Scientist: The starting design is a nanobody against a bacterial cupin domain-containing protein.

The target sequence is MTSAYMQYPTGLDFCPLLEGLERDHCQCPHWGYVIEGSIRVNYEDGTEEVVGAGEIYYWPSGHTVFVEEAVKMVEFSPHDQMSQVLAHVVGKL

The nanobody starts as QVQLVESGGGSVQAGGSLRLSCAASGVTDSGYRLGWFRQAPGKQREFVAAIFTYNDNTYYADSVKGRFTITRDNAKNTMYLQMDSLKPEDTAVYYCNAQAIFTFYEDGDYWGQGTQVTVSS

Predicted starting complex, target first:
Amino acid sequence: MTSAYMQYPTGLDFCPLLEGLERDHCQCPHWGYVIEGSIRVNYEDGTEEVVGAGEIYYWPSGHTVFVEEAVKMVEFSPHDQMSQVLAHVVGKL
Amino acid sequence: QVQLVESGGGSVQAGGSLRLSCAASGVTDSGYRLGWFRQAPGKQREFVAAIFTYNDNTYYADSVKGRFTITRDNAKNTMYLQMDSLKPEDTAVYYCNAQAIFTFYEDGDYWGQGTQVTVSS
């Protein structure tokens, strides 16, 4: 398990950063807590959820995210899966 | 280090145009959201526009949509805000901002010193 404190700016769209992963989505499950801001999660089946300040979340495999309002958040993920996703995302930058 | 220097502020009549520039030294990769914020006297700083370096997607506050255009010139490491159809309520100090999209150990939020825009009726 890896834990992370993250800050993402308003408007960050992970869809283009996840292209090339399996089905162009993040397959790494995430557990976390949003300290402030708002983040929208979209799933492969077309459903979505919005997680706001003070909310705990679980995002199963097969998701993308969009930052609706600049977030501060703490997230826990399986170490190896998260390392692979992060390496992929950083490589797109 | 990321350093941001704004220019192009000034005074114009309502309906006029201005173009702000932000020289963004140290923004060397696709890992930033570049943006413009503004602060009018007695008000909190508010978002105006942003552009992401990894895909050039843009975002605008509702109050400026259709009037302002954010762009950047990668070769010059410079971001621009074209402000058209200016209104007196656009009067503010405009700040250039760079925010790293990943921060692991340090604050990745950088600000310029600001440039004044004054719009007369």

Numbering each chain sequentially, without an antibody scheme, how does it sit?

Colleague: The structures and outcomes are all model predictions, so experiments might disagree. The nanobody covers a target loop running from P9 to D13, nearby P16 and L17, and the stretch ending at L93. CDR1 contributes S30 and R33, CDR2 contributes F52, Y54 and Y59, and CDR3 adds Q99, I101, F102 and F104. Most contacts are nonpolar, though both of those tyrosines hydrogen-bond to the target's backbone.

Scientist: The first variant combines I to S at position 101 with T to I at position 103. The binder's I101 rests on target P9, L12 and L93, while T103 grazes Y5 and Q7. How do you rate the pair?

Colleague: Harmful to predicted binding, and the variant has no reliable pose. Serine may leave that nonpolar patch poorly covered, but neither substitution can be blamed individually. The start remains the working design.

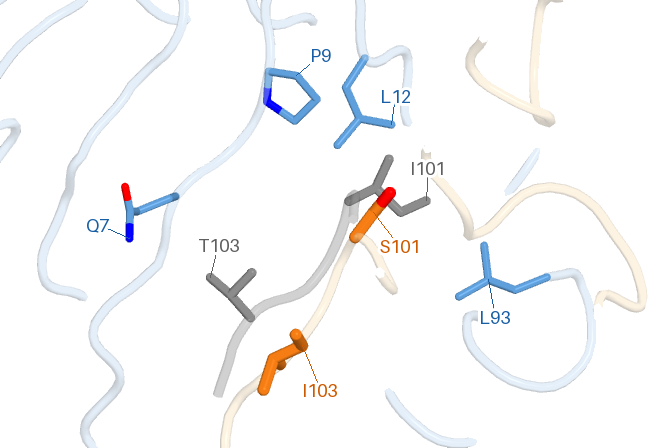
I to S at position 101 and T to I at position 103 near target Q7, P9, L12 and L93, with old side chains gray, new ones orange and target residues blue. These views use one predicted model apiece and draw its polar contacts as dashes; the text goes by what most predictions agree on, which may be fewer bonds.

Scientist: What happens to predicted affinity with G to N at position 31? That CDR1 glycine just brushes target L93.

Colleague: It holds steady, so G31 stays. Asparagine packs against L93 and binder Y59 reaches target T10. However, Y59 loses its hydrogen bond to G11, and binder I101 leaves P9 and L93. The gains and losses may cancel.

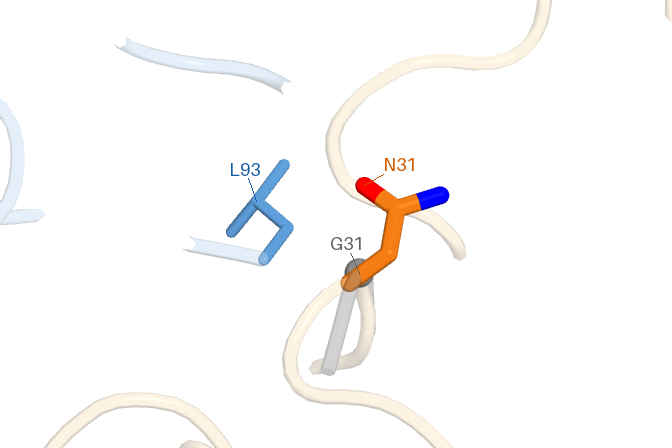
G to N at position 31, beside target L93.

Scientist: Binder F102 lies against target Y8, F14, V89 and L93. Does F to I at position 102 enhance affinity over the working design?

Colleague: Yes, predicted affinity is enhanced, and I102 is carried forward. It keeps only F14 and V89, so more contact is not the explanation. A compact hydrophobic side chain may fit here more easily than a ring.

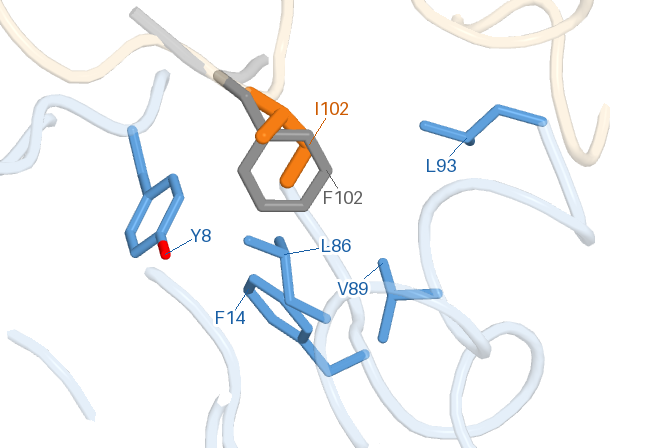
F to I at position 102, among target Y8, F14, V89 and L93.

Scientist: Binder E106 scarcely reaches target Q7. True or false: E to D at position 106 leaves binding about equal?

Colleague: True, as modelled. The shorter aspartate has no lasting target contact, but it keeps the charge and probably gives up little. The working design retains E106.

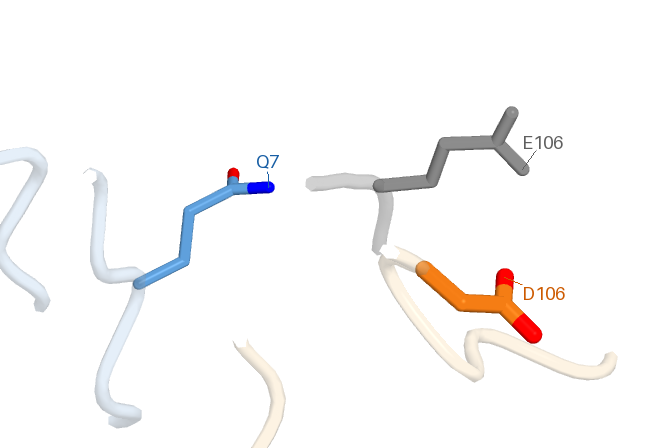
E to D at position 106, near target Q7.

Scientist: I only have budget for improvements. Does G to K at position 31 qualify, replacing the glycine that skims target L93?

Colleague: It doesn't; predicted binding drops sharply, with no dependable pose. Asparagine is tolerated there, so lysine's length or charge may be the trouble. G31 stays.

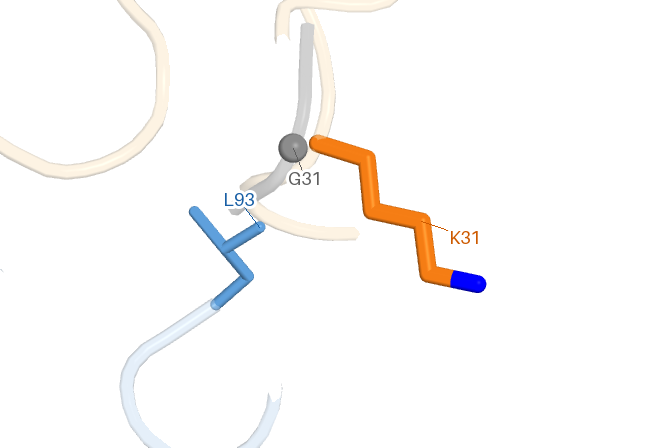
G to K at position 31, beside target L93.

Scientist: Binder Y54 contacts target L12, P16 and L17 and hydrogen-bonds to the D13 backbone. Would you expect Y to F at position 54 to destabilise the complex?

Colleague: No, it is predicted to be stabilised, and F54 joins the working design. The ring now meets P16, L17 and L93, a nonpolar surface that plausibly suits it without the hydroxyl. The D13 bond goes, but binder S30 and R33 gain hydrogen bonds to the backbones of L93 and T10, respectively. Framework residue F47 also reaches T10, while binder F52 leaves P9.

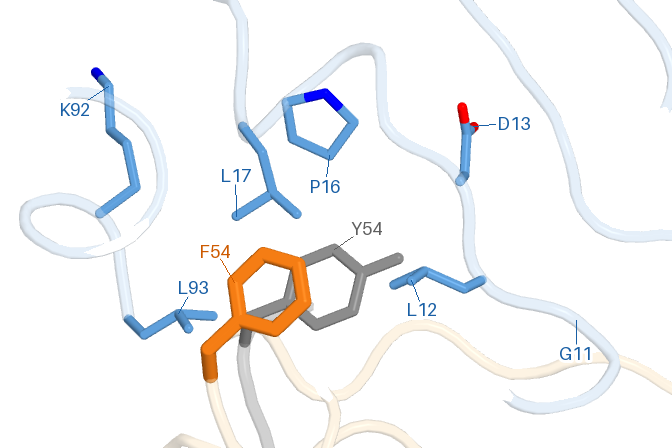
Y to F at position 54, with target L12, D13, P16, L17 and L93.

Scientist: How do you rate Y to S at position 105? That binder tyrosine makes no consistent target contact.

Colleague: Most likely neutral for predicted binding, so Y105 stays. Serine makes no lasting contact either, which probably explains it. Nearby, binder I102 picks up target L93 and binder F104 lets go of L86.

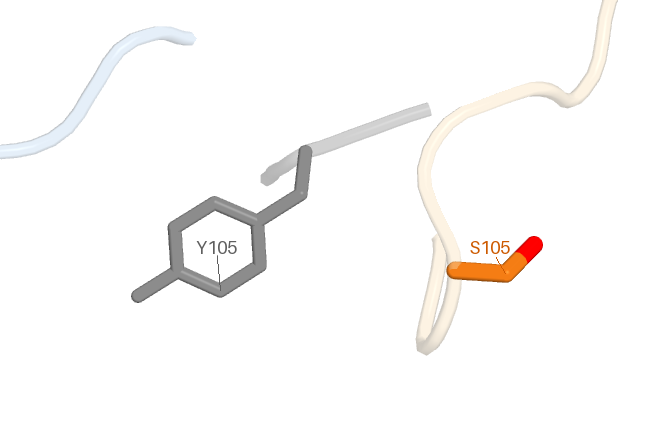
Y to S at position 105, with the old binder laid onto the new pose and no target residue close enough to draw.

Scientist: Binder R33 now touches target P9 and bonds to the T10 backbone. How does predicted affinity respond to R to H at position 33?

Colleague: It falls steeply, so R33 stays. Histidine still touches P9, as binder F52 does once more, but the T10 bond is gone. That loss may not account for the drop; a rigid ring could simply fit badly against this loop.

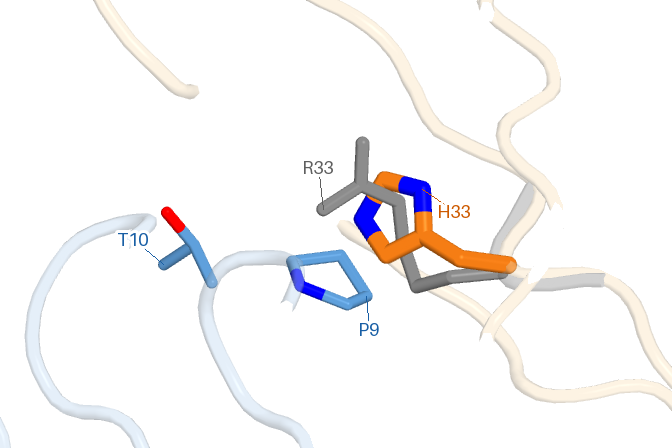
R to H at position 33, beside target P9 and T10.

Scientist: Does F to P at position 54 enhance affinity? The binder's ring currently covers target P16, L17 and L93.

Colleague: No, predicted affinity is greatly diminished and the pose is uncertain. Proline lacks the reach of either aromatic residue and may distort CDR2. We keep F54.

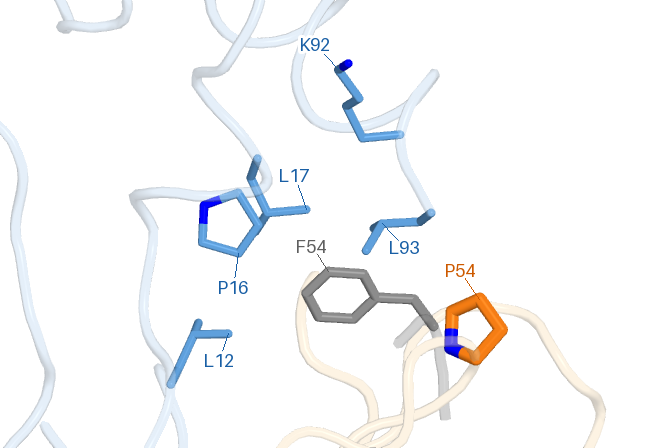
F to P at position 54, with the variant laid onto the earlier design's pose near target P16, L17 and L93.

Scientist: Binder Y59 lies across target T10, G11 and F66. Suppose I claim that Y to P at position 59 binds about equally.

Colleague: False; it is predicted to bind far worse, with no convincing placement. Proline removes a broad packing surface and a backbone NH, so both the interface and the nanobody's own strand could suffer. Y59 remains.

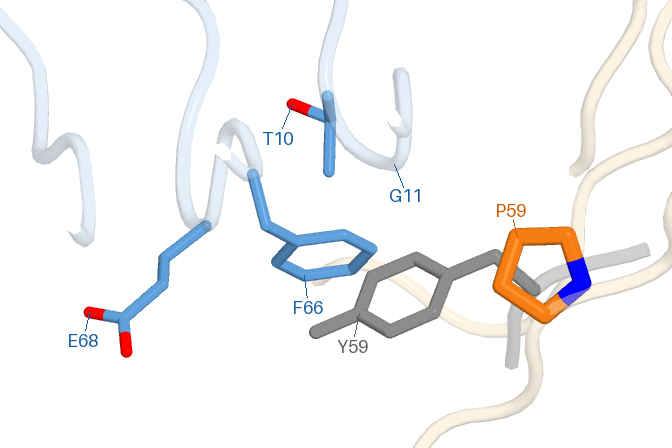
Y to P at position 59, near target T10, G11 and F66.

Scientist: Binder F52 sits on target G11 and L12. Does F to Y at position 52 earn a place in my budget?

Colleague: It doesn't; computed binding goes down a long way, and no trustworthy pose emerges. Only a hydroxyl is added, which suggests there is no room or bonding partner for it against the loop. F52 stays.

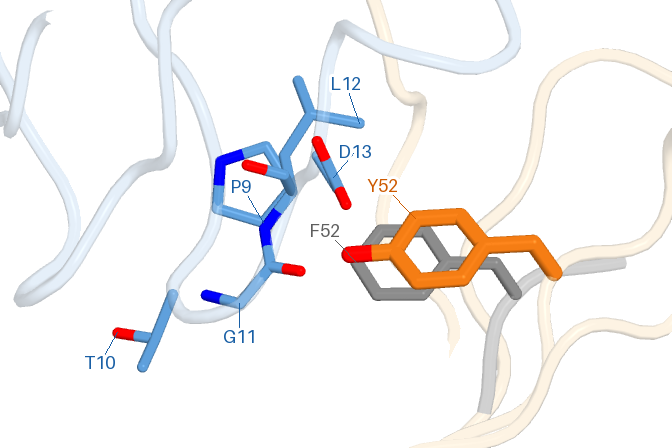
F to Y at position 52, against the target loop from P9 to D13.

Scientist: Would F to S at position 104 destabilise the complex? That binder ring leans on target L86.

Colleague: Yes, severely in the prediction, leaving the pose unresolved, so F104 stays. The L86 contact alone hardly explains this, since the variant at position 105 loses it harmlessly. The ring may help hold CDR3 in shape.

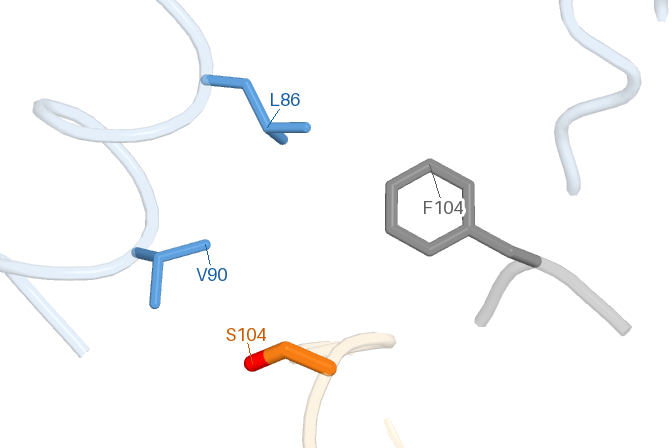
F to S at position 104, with the variant laid onto the earlier design's pose near target L86 and V90.

Scientist: How do you rate G to N at position 31 on the present working design, where the glycine has no persistent target contact?

Colleague: Beneficial for predicted binding this time, and N31 is carried forward. It only grazes target L93. Binder I102 gains L93, while binder S30 loses its hydrogen bond there and F104 leaves L86. These contacts don't clearly explain the gain, but the effect appears to depend on the background, which now includes F54 and I102.

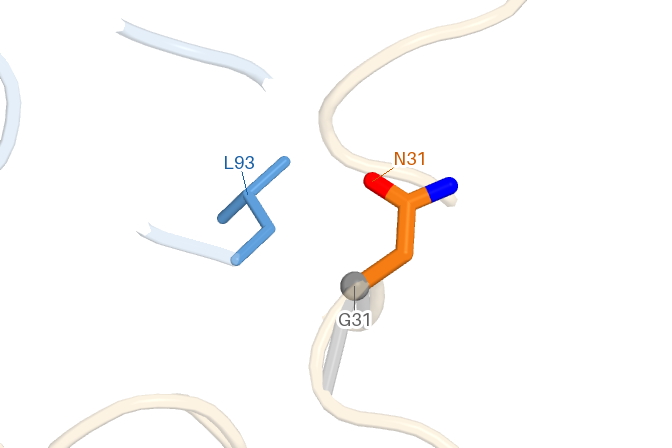
G to N at position 31 in the design carrying F54 and I102, beside target L93.

Scientist: Take R to S at position 33 together with E to D at position 106. Binder R33 touches target P9 and bonds to T10, whereas E106 has no regular partner. What does predicted affinity do?

Colleague: It rises, and both enter the working design. S33 keeps P9 without the T10 bond, D106 stays clear of the target, and binder F52 regains P9. Aspartate alone is neutral in the earlier background, which points toward serine, though this variant doesn't separate them. A small neutral residue may let the target loop settle closer.

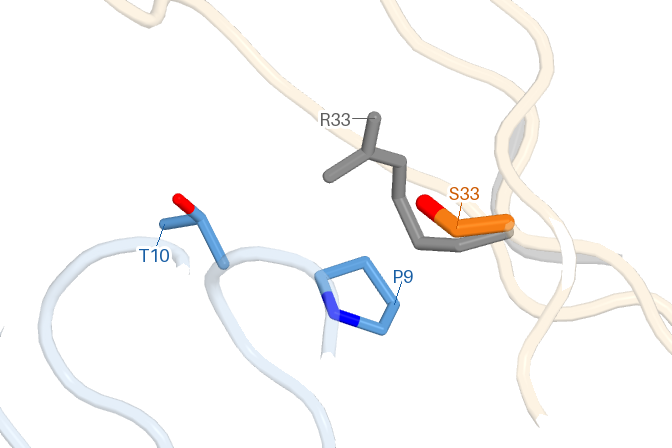
R to S at position 33, beside target P9 and T10.

Scientist: Binder I102 now rests on target L93. Does I to V at position 102 enhance affinity?

Colleague: No, predicted affinity is comparable, so I102 stays. Valine retains the L93 contact, consistent with a site that suits a compact, branched hydrophobic residue.

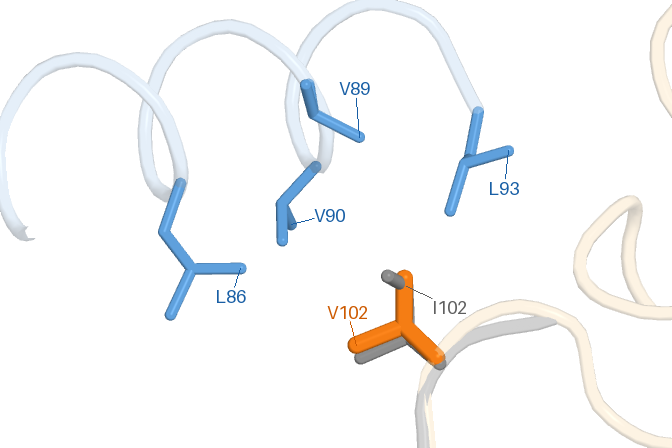
I to V at position 102, near target L86, V89, V90 and L93.

Scientist: Binder S33 touches target P9. True or false: S to D at position 33 binds about as well?

Colleague: False; predicted binding is much worse, and the pose is unreliable. A carboxylate would probably shed water beside the proline with nothing to offset its charge. Arginine's longer, flexible chain can at least reach a backbone partner. We keep S33.

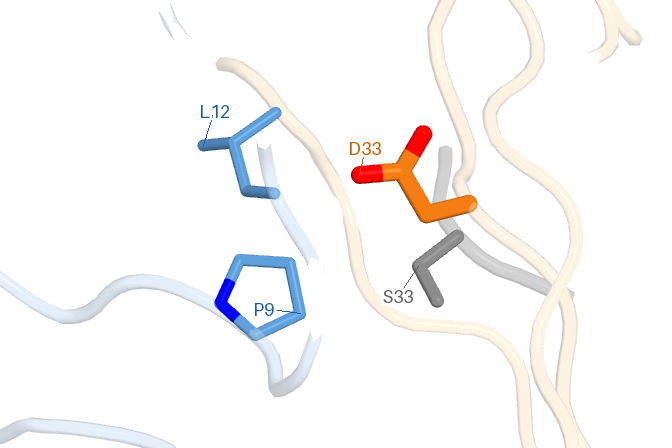
S to D at position 33, with the variant laid onto the earlier design's pose near target P9 and L12.

Scientist: Binder Q99 also contacts target P9. Does Q to E at position 99 qualify as an improvement?

Colleague: It doesn't; predicted binding is flat, so Q99 stays. Glutamate has nearly the same shape and preserves the contact, perhaps with its charge left exposed to water.

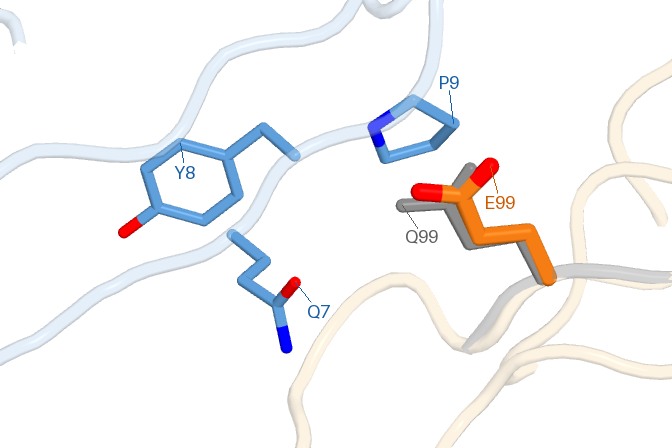
Q to E at position 99, near target Q7, Y8 and P9.

Scientist: Which design comes out best overall?

Colleague: The one carrying N31, S33, F54, I102 and D106. It has a confidently modelled interface and is predicted to bind far better than the start.

Its sequence is QVQLVESGGGSVQAGGSLRLSCAASGVTDSNYSLGWFRQAPGKQREFVAAIFTFNDNTYYADSVKGRFTITRDNAKNTMYLQMDSLKPEDTAVYYCNAQAIITFYDDGDYWGQGTQVTVSS

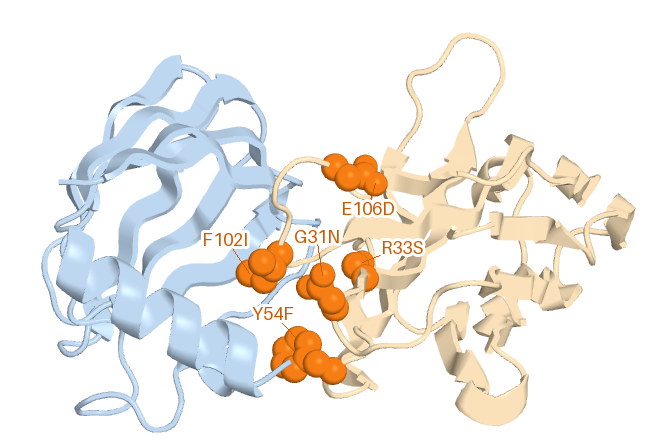
The whole final complex, with the target pale blue, the binder pale orange and side chains that differ from the start as orange spheres.

Scientist: So what does this target want from a binder?

Colleague: The predictions favor mostly nonpolar cover over two areas. On the target's P9 to L12 loop, binder F52 and Y59 supply aromatic surfaces, with Y59 extending to target F66. Binder F47 meets T10, and S33 and Q99 meet P9. Around target L93, the binder offers F54, which also covers P16 and L17, along with I101 and I102. Binder D107 adds a hydrogen bond to target Q7.

They favor phenylalanine over tyrosine at binder positions 52 and 54, isoleucine or valine at 102, and probably a small neutral residue at 33. Asparagine at 31 helps in the later background, and F104 is worth keeping even without a final target contact. Positions 99, 105 and 106 tolerate the substitutions tried. The changes to avoid are proline at 54 or 59, lysine at 31, histidine or aspartate at 33, serine at 104, and serine at 101 paired with isoleucine at 103.